# Reading a Binder Interface Residue by Residue: A Dehydrogenase NAD-Binding Domain

The target is the NAD-binding domain-containing aspartate/homoserine dehydrogenase protein from Meloidogyne.

Target sequence: MVTSTENPSEEEEIFTNSFKIQQQNNQKRIGIIGFGRLGQFLKIELSKSPEFLLQKIWNRTEDSNEGVLPLSELNEENLKDIDLIIEVSHPDIIHNYANTILKHADLFIGSVTALAVEKTYNEIKAATRRQEDNHSVFIPSGALWGSRDIQKMADFGVLKVKLI

Starting binder sequence: SLADLLKKLNDIRDRAKKALGDGDDKAIAVADPAFAYLLAKAKNPDDPKPILTIEYDKDGKIVKVTDADGNSFEAPR

Folding the sequences together gives this model.
Amino acid sequence: MVTSTENPSEEEEIFTNSFKIQQQNNQKRIGIIGFGRLGQFLKIELSKSPEFLLQKIWNRTEDSNEGVLPLSELNEENLKDIDLIIEVSHPDIIHNYANTILKHADLFIGSVTALAVEKTYNEIKAATRRQEDNHSVFIPSGALWGSRDIQKMADFGVLKVKLI
Amino acid sequence: SLADLLKKLNDIRDRAKKALGDGDDKAIAVADPAFAYLLAKAKNPDDPKPILTIEYDKDGKIVKVTDADGNSFEAPR
Repeated sequence: MVTSTENPSEEEEIFTNSFKIQQQNNQKRIGIIGFGRLGQFLKIELSKSPEFLLQKIWNRTEDSNEGVLPLSELNEENLKDIDLIIEVSHPDIIHNYANTILKHADLFIGSVTALAVEKTYNEIKAATRRQEDNHSVFIPSGALWGSRDIQKMADFGVLKVKLI
Repeated sequence: SLADLLKKLNDIRDRAKKALGDGDDKAIAVADPAFAYLLAKAKNPDDPKPILTIEYDKDGKIVKVTDADGNSFEAPR
């Protein structure tokens, strides 16, 4: 959208509106599922970076004082404003919600053991390969798993961790 | 740049260790990849080449990052 490097001027309000729209579209809208110690850390760290906008936090137990929603609010209406879900809660979140999430947002799976369940793995694989409403899955790989896990890493985007 | 990314990740990792303490190694192990992914996507939302490898030394410092094309930056020792 923004096509100009022009200096500020009276035209700035017109370009500022276009720039604000483009800047808003480039800002990644983040949802967190899980509000344990890591979820709380993510909330703090995301606030330090203007590239991200933390839109919503869900947890198995709500926390109105922190603006943390119950899982009953993890639905399509609330996911429409989300570009990326960071899941740092529990494998059951992935079993129960990953397909719905992937209709609306990319998904970082923290609870990677959920992918050991064949039904869940196949549903997520199918969801990332839809012709419409498809999104990407990313998983951390802190240690090499067996050959089955290597196949799963090839099927999804993977951030690899290597100890020296 | 990859050098800037490596520095940011180490700063975030240091803050994660302080905030999470020694008792949550699993949570710390997830934090670095999550932020590497986030920062790569923020740098270029259309970039298909996220960071694929993070390498640590024995002290837990991130010493090298490598992207999907094999480009890397290794911290000086």

Every structure and every verdict on binding below comes from computation, not from laboratory measurement.

## Helix 2 and the First Strand

The first step applies P33D/F35M/T53L to the starting design. What happens to predicted binding with P33D/F35M/T53L is that it goes up, and this binder becomes the best design so far. Pro33 and Phe35 sit on the binder's helix 2, and Thr53 on its first strand. Pro33 rests against the target's Phe108 and Pro140. Asp33 keeps both contacts, adds Leu159, and its side chain hydrogen-bonds to the backbone of the target's Gly142. Met35 holds the same neighbors as Phe35, Leu42 and Glu45, while Leu53 settles against Lys160, which Thr53 only grazed. The new polar contact at Asp33 may help, but the three mutations are not separated.

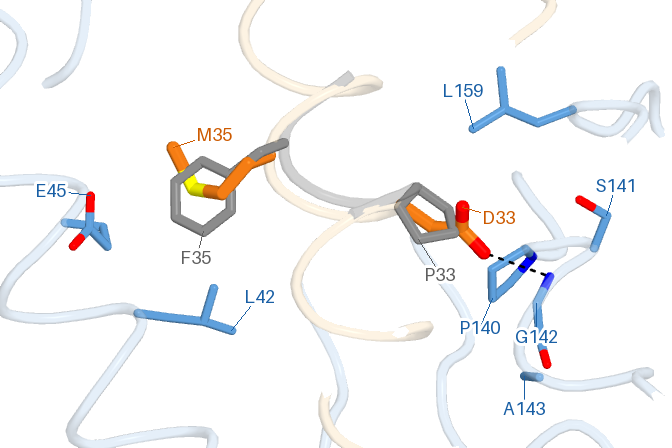
P33D and F35M on the binder, with the old side chains in gray, the new ones in orange, and target residues including Leu42, Glu45, Pro140 and Gly142 in blue. In every panel, a dashed line is a polar contact in that particular model; the text goes by what most predictions agree on, which may be fewer bonds.

The second step applies L38M/L39T/R77L. The flag on predicted affinity for L38M/L39T/R77L reads down, by a large margin, so the best design so far is kept. Leu38 and Leu39 are neighbors on helix 2. Leu38 lies against the target's Phe52, Leu84 and Ile86, and Leu39 against Phe52; Arg77, in a loop, has no steady partner. The model does not settle the mutated binder in a reliable position, so its new contacts cannot be read. One plausible factor is that Thr39 is smaller and more polar than the leucine that faced Phe52.

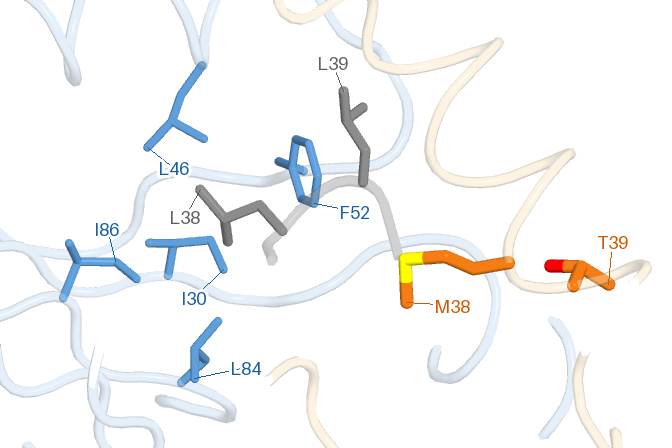
L38M and L39T laid onto the earlier design's pose, near the target's Ile30, Leu46, Phe52, Leu84 and Ile86.

The third step applies K26E/P50E/L52D. The complex formed by the target and the binder bearing K26E/P50E/L52D is likely looser than with the best design so far, which carries on unchanged. All three positions make only light contact beforehand: Lys26 on helix 2 with the target's Ala143, Pro50 in a loop with Phe138, and Leu52 on the first strand with Leu159 and Lys160. Glu26 loses its touch, Glu50 keeps its own, and Asp52 forms a backbone-to-backbone hydrogen bond with Lys160. Since an acid near Lys160 ought to be welcome, the contacts do not explain the predicted loss.

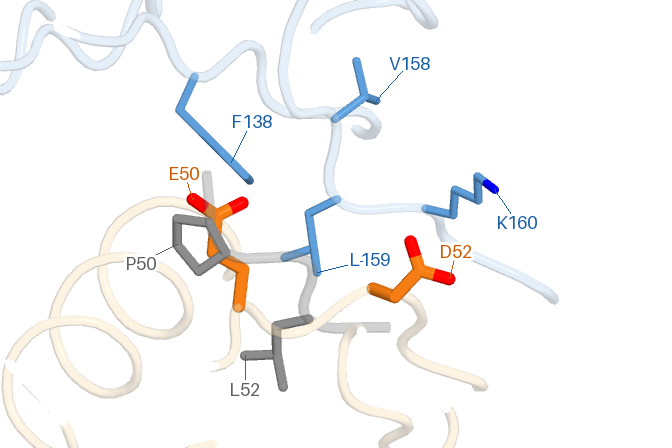
P50E and L52D on the binder, with the target's Phe138, Val158, Leu159 and Lys160.

## Where Helix 1 Meets Helix 2

The next step applies L20K/A27S. What happens to predicted binding with L20K/A27S is that it goes down, steeply, and neither mutation is carried forward. Leu20, on helix 1, packs against the target's Arg37 and Leu38, and its backbone hydrogen-bonds to Arg37. Ala27, on helix 2, lightly meets Leu38. With both changed, the model finds no dependable way to dock the binder. Lysine would bring a positive charge toward Arg37, which is also positive, and that clash of charges may contribute.

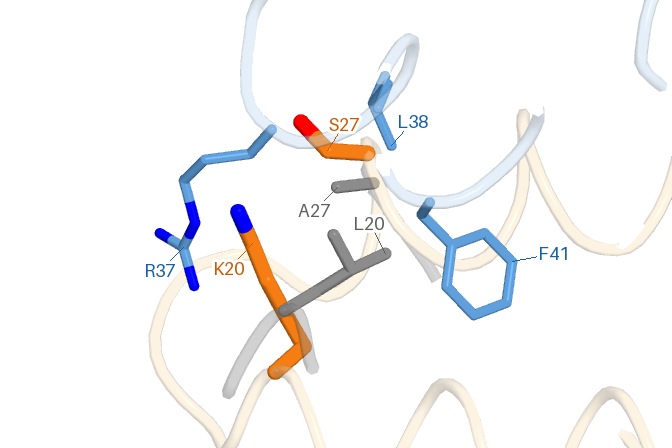
L20K and A27S on the binder, beside the target's Arg37, Leu38 and Phe41.

The following step applies A16G/V30S/D33E. The flag on predicted affinity for A16G/V30S/D33E reads down, again by a large margin, and the best design so far stays in place. Ala16 on helix 1 lies against the target's Phe41. On helix 2, Val30 fills space beside Leu38, Phe108 and Ala143, and Asp33 has its side-chain hydrogen bond to the backbone of Gly142. The mutated complex is too uncertain for replacement contacts to be assigned. Ser30 is smaller and more polar than valine, a likely poor match for nonpolar neighbors, though the loss cannot be pinned on it alone.

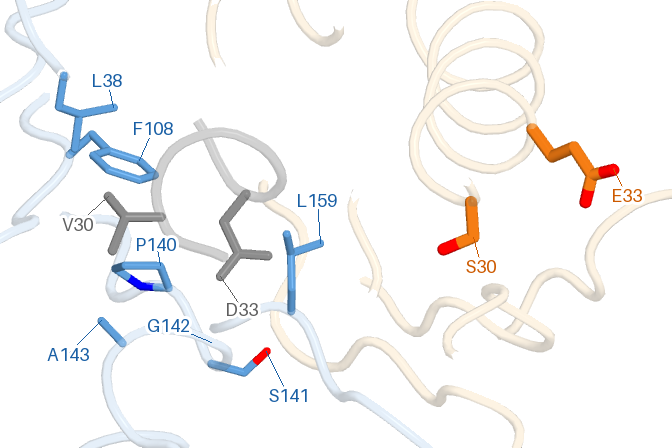
V30S and D33E laid onto the earlier design's pose, near the target's Leu38, Phe108, Pro140 and Gly142.

Next come L20P/K41L/A42M. The complex formed by the target and the binder bearing L20P/K41L/A42M is likely much looser than with the best design so far, and the trio is dropped. Leu20 has the contacts with Arg37 and Leu38 already described. Lys41, on helix 2, forms a salt bridge with the target's Asp106, and Ala42 beside it packs against Glu51 and Phe52. No trustworthy arrangement emerges for the new side chains. Proline fits poorly inside a helix, so L20P may well disturb helix 1, but the other two mutations could share the blame.

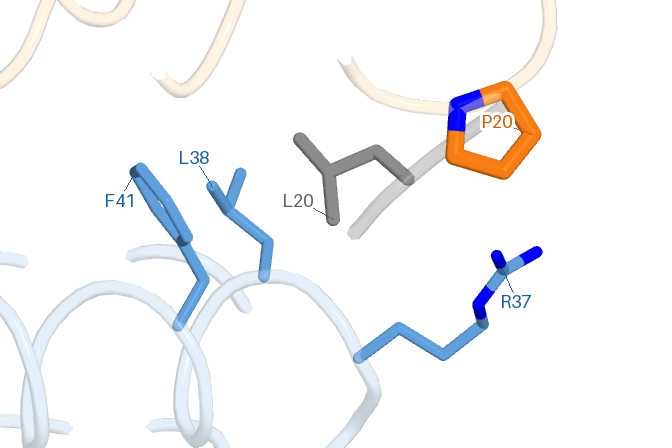
L20P laid onto the earlier design's pose, near the target's Arg37, Leu38 and Phe41.

## Along Helix 2 and into the Loop

This step applies D25E/V30T/I51Y. What happens to predicted binding with D25E/V30T/I51Y is that it goes up, and the result is the new best design so far. Residue 25, on helix 2, has no steady target partner as either acid. Thr30 keeps valine's contacts with the target's Leu38 and Phe108 but gives up Ala143. In the loop before the first strand, Ile51 touches nothing, whereas Tyr51 lightly reaches Val158 and Leu159. Elsewhere, the binder's Ile12 lets go of Glu45. Tyrosine's larger side chain may account for the added reach, although the set does not show which mutation matters.

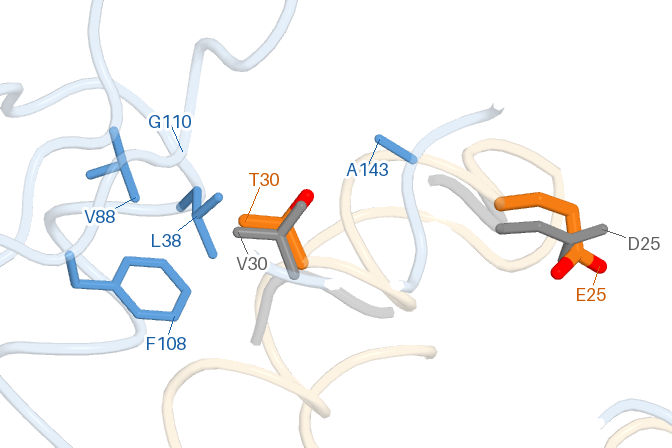
D25E and V30T on the binder, with the target's Leu38, Val88, Phe108, Gly110 and Ala143.

The next step applies A16T/D33S/Y37W. The flag on predicted affinity for A16T/D33S/Y37W reads down, by a large margin, so the binder with Thr30 and Tyr51 remains the best design so far. Thr16 still packs against the target's Phe41, but the binder's Ile12 no longer does. Ser33 retains Phe108 and Pro140 yet loses the side-chain hydrogen bond to the backbone of Gly142. Trp37 keeps all of Tyr37's partners, Leu84, Ile86, Phe108 and Phe138, and adds Ile85, Asp106 and Leu107. More contact at position 37 evidently does not rescue the set; the lost hydrogen bond at position 33 is one possible cost.

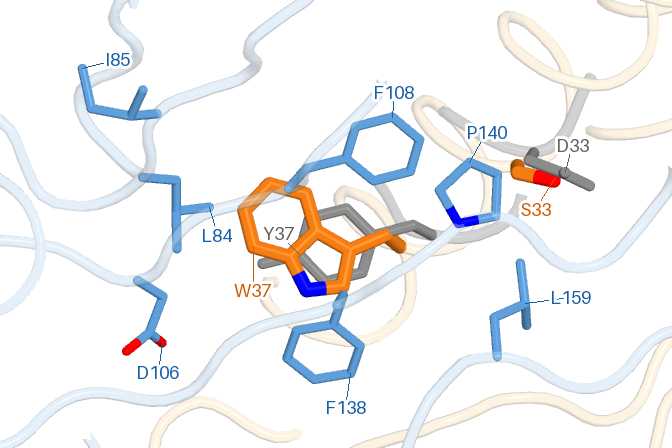
D33S and Y37W on the binder, with the target's Leu84, Asp106, Phe108, Phe138 and Pro140.

Then come D32V/K41A/I54V. The complex formed by the target and the binder bearing D32V/K41A/I54V is likely no different from the best design so far, and the mutations are not kept. Residue 32, on helix 2, meets no target residue before or after. Ala41 gives up the salt bridge with the target's Asp106 and merely skims Lys28 and Leu84. On the first strand, Ile54 has backbone-to-backbone hydrogen bonds with Lys160 and Lys162; Val54 trades them for a faint touch on Ser141. The salt bridge may count for little in the prediction, or another change may offset its loss.

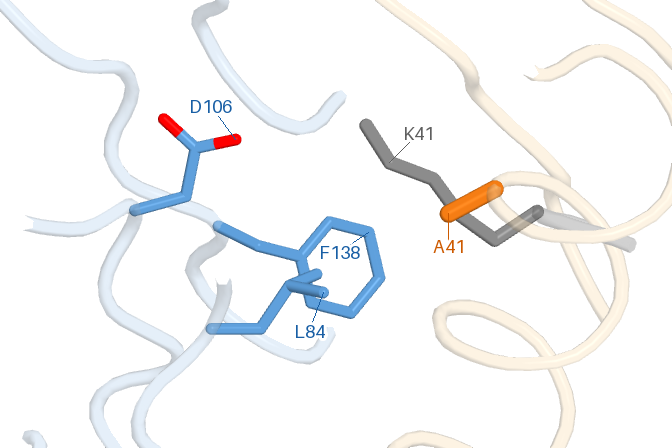
K41A on the binder, near the target's Leu84, Asp106 and Phe138.

## Both Helices and the Strand Edge

This step applies A19E/M35K/A42Y. What happens to predicted binding with A19E/M35K/A42Y is that it goes down, by a large margin, and the best design so far is untouched. Ala19, on helix 1, packs against the target's Phe41. On helix 2, Met35 covers Leu42 and Glu45, and Ala42 nestles against Glu51 and Phe52. The model offers no firm placement for the mutated binder. Glu19 would set a charge against the aromatic ring of Phe41, a plausible handicap, but the bulkier Tyr42 and the charged Lys35 arrive with it.

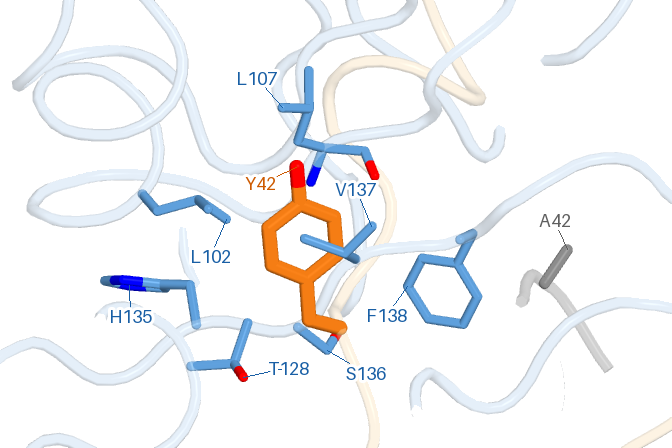
A42Y laid onto the earlier design's pose, with the target's Leu102, Leu107, Thr128, His135 and Phe138 among the residues drawn.

The next step applies K41R/L52F/L53V. The flag on predicted affinity for K41R/L52F/L53V reads flat, and the best design so far is retained. Arg41 keeps the salt bridge with the target's Asp106 but also comes near Lys28, another positive charge. On the first strand, Phe52 loses the faint touches on Leu159 and Lys160, and Val53 loses leucine's packing against Lys160. Since arginine carries the same charge as lysine, the surviving salt bridge is no surprise; the strand losses appear to cost little here.

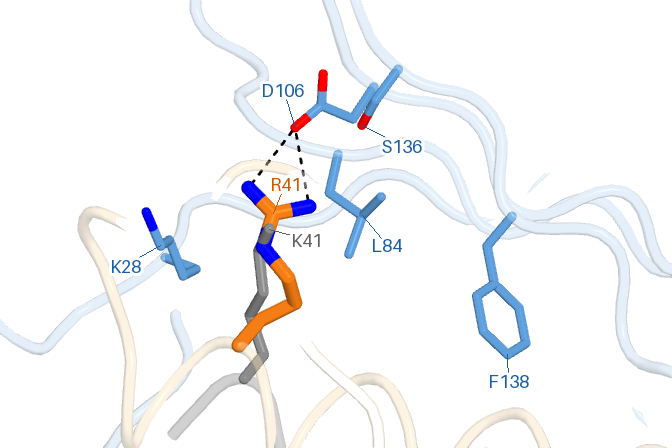
K41R on the binder, with the target's Lys28, Leu84, Asp106, Ser136 and Phe138.

Now the step is L52K/L53A/R77L. The complex formed by the target and the binder bearing L52K/L53A/R77L is likely much looser than with the best design so far, which stays as it was. Lys52 touches the target's Leu159 and Lys160 as lightly as leucine did. Ala53 is reduced to similarly light contact with the same pair, and Leu77 loses arginine's slight touch on Ile164. Placing Lys52 beside Lys160 puts two positive charges together, which may hurt, though such small contact changes hardly explain so large a drop.

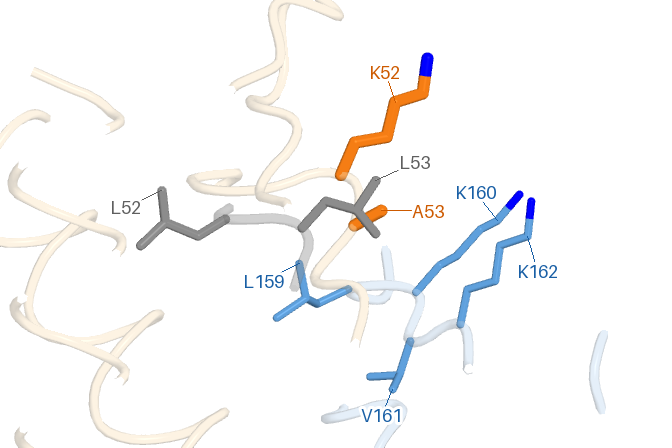
L52K and L53A on the binder, with the target's Leu159, Lys160, Val161 and Lys162.

The following step applies I12A/A34E/R77K. What happens to predicted binding with I12A/A34E/R77K is that it goes down, by a large margin, and none of the three is adopted. Ile12, on helix 1, packs against the target's Phe41; Ala34, on helix 2, against Phe108; Arg77 only brushes Ile164. Once mutated, the binder has no clearly predicted seat on the target. A charged Glu34 facing Phe108 is a likely problem, yet Ala12 also surrenders much of isoleucine's nonpolar surface.

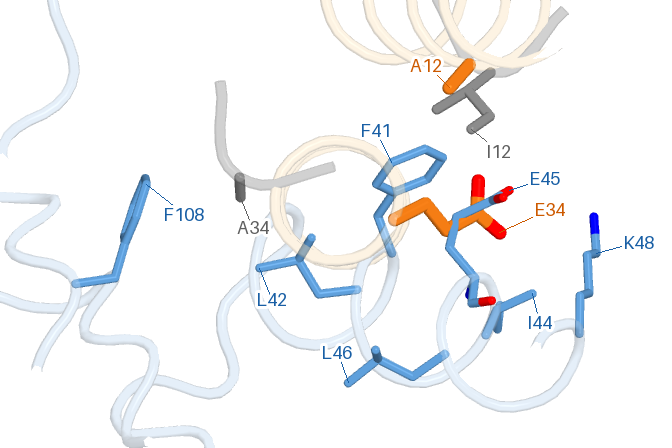
I12A and A34E laid onto the earlier design's pose, near the target's Phe41, Leu42, Glu45, Lys48 and Phe108.

## The Rim and the Loops

This step applies D32V/D69N/F73Y. The flag on predicted affinity for D32V/D69N/F73Y reads up, and the trio enters the best design so far. None of the three positions, on helix 2, in a loop and on the third strand, has a steady target contact before or after. The only gain listed at the interface is that the binder's Ala34 now packs against the target's Leu42. The contacts therefore do not explain the improvement.

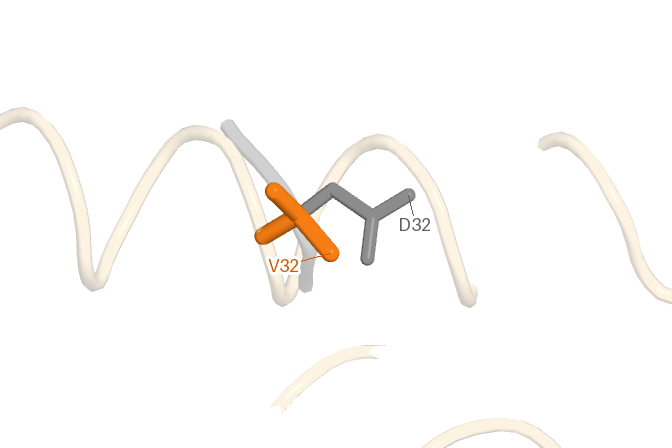
D32V on the binder, with no target residue close enough to be drawn.

The next step applies P50A/I54V. The complex formed by the target and the binder bearing P50A/I54V is likely tighter than with the best design so far, and takes over that role. Ala50 loses proline's light touch on the target's Phe138. Val54 exchanges the backbone pairing with Lys160 and Lys162 for a backbone hydrogen bond to Ser141. The whole binder shifts: the backbone of Pro45 now hydrogen-bonds to Lys28 and Tyr51 packs against Phe138, while Tyr37 leaves Leu84 and Lys49 leaves Gly157. The gains around the loop may outweigh the losses, but neither mutation can be credited alone.

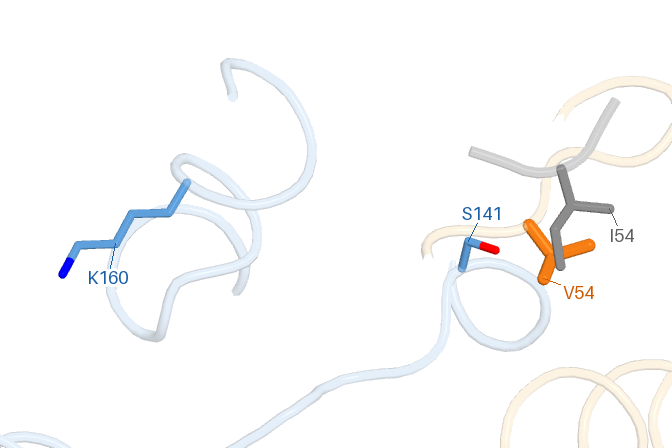
I54V on the binder, with the target's Ser141 and Lys160.

Next come I12T/D57Q/N69R. What happens to predicted binding with I12T/D57Q/N69R is that it stays put, so the mutations are set aside. Thr12 still packs against the target's Phe41, Gln57 in its loop gains a passing touch on Trp145, and residue 69 remains clear of the target. Leu39 loses its packing against Phe52. Threonine retains a methyl group, which may be enough to keep Phe41 covered.

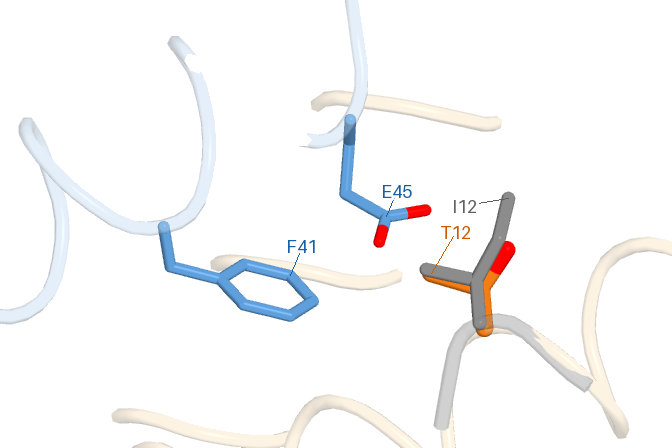
I12T on the binder, beside the target's Phe41 and Glu45.

## Leu38 and Its Neighbors

This step applies L38R/L39D. The flag on predicted affinity for L38R/L39D reads down, by a large margin, and the best design so far holds. Leu38 packs among the target's Ile30, Leu46, Phe52 and Ile86. Arg38 keeps Leu46 and Phe52 and gains a hydrogen bond to Ser49, but loses both isoleucines. Asp39 no longer meets Phe52, the pose shifts, and Tyr37 leaves Ile86. Charged side chains are probably a poor trade for leucines on this nonpolar patch.

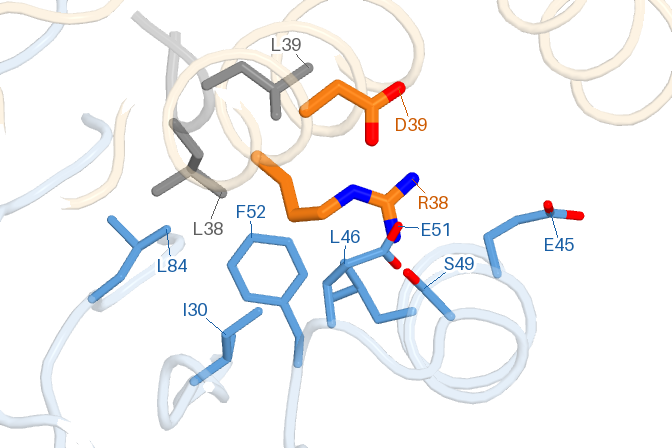
L38R and L39D on the binder, with the target's Ile30, Leu46, Ser49, Phe52 and Leu84 among the residues drawn.

The next step applies L38F/L39M/K41L. The complex formed by the target and the binder bearing L38F/L39M/K41L is likely looser than with the best design so far, and the mutations are not carried forward. Phe38 keeps Leu46, Phe52 and Ile86 but loses Ile30; Met39 loses Phe52. Leu41 packs against Phe52 in place of lysine's contact with Leu84 and salt bridge with Asp106. The pose shifts again, costing Met35 its contact with Leu46 and the backbone of Pro45 its hydrogen bond to Lys28. Phenylalanine's greater bulk may fit less neatly than leucine.

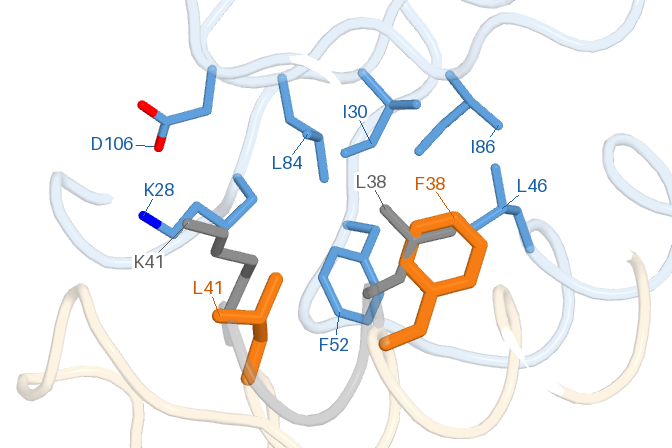
L38F and K41L on the binder, with the target's Lys28, Ile30, Phe52, Ile86 and Asp106 among the residues drawn.

The overall best is the design completed by P50A/I54V, predicted to bind far better than the starting design.

Final binder sequence: SLADLLKKLNDIRDRAKKALGDGDEKAIATAVDAMAYLLAKAKNPDDPKAYLLVEYDKDGKIVKVTDANGNSYEAPR

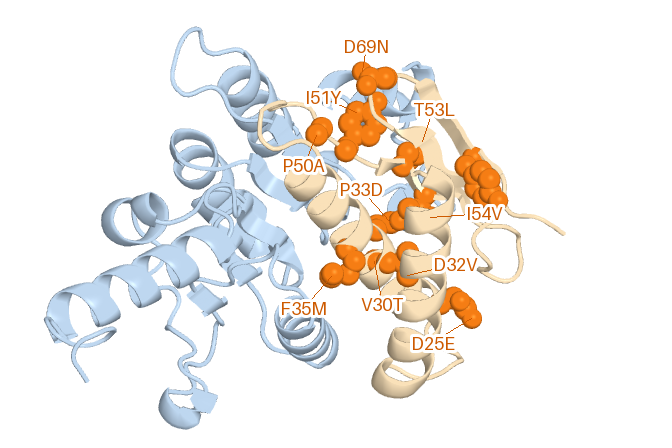
The whole final complex, with the target in pale blue, the binder in pale orange, and the side chains that differ from the start as orange spheres.

## What This Target Wants from a Binder

The predictions favor two helices with mostly nonpolar contact faces. On helix 1, Ile12, Ala16 and Ala19 cover the target's Phe41, and Leu20 covers Arg37 and Leu38. Threonine is tolerated at position 12 in one set, while the sets carrying changes at 16, 19 or 20 all fare far worse. Small residues at 16 and 19 and leucine at 20 are therefore the cautious choice, with charge or proline at 20 best avoided.

On helix 2, Leu38 and Leu39 face a nonpolar patch that includes Phe52. Every set that replaces them is predicted to lose, so both are worth keeping. Ala34 and Ala42 look best left small, and methionine suits position 35 better than lysine appears to. Position 30 accepts threonine alongside other changes, whereas the set with serine fails. Asp33 is the notable polar contact, its side chain reaching the backbone of Ser141 and Gly142 in the final model; the sets with glutamate or serine there do far worse. Tyr37 is safer than tryptophan on present evidence. At position 41, alanine and arginine appear in sets with no predicted change, but leucine appears only in losing ones.

The loop and first strand are more forgiving. Tyr51, Ala50 and Val54 all belong to improving sets, while the sets with acid at 50 and 52, or lysine at 52, lose. Leucine at 53 is favored over alanine, and valine there is neutral in its set. Mutations far from the target can also shift the prediction without a visible cause, and both sets that change Arg77 in the improved design fall sharply, as does the earlier one. Most mutations were tried in company, so these are leanings to test one at a time, and whether any of these designs truly binds remains unknown.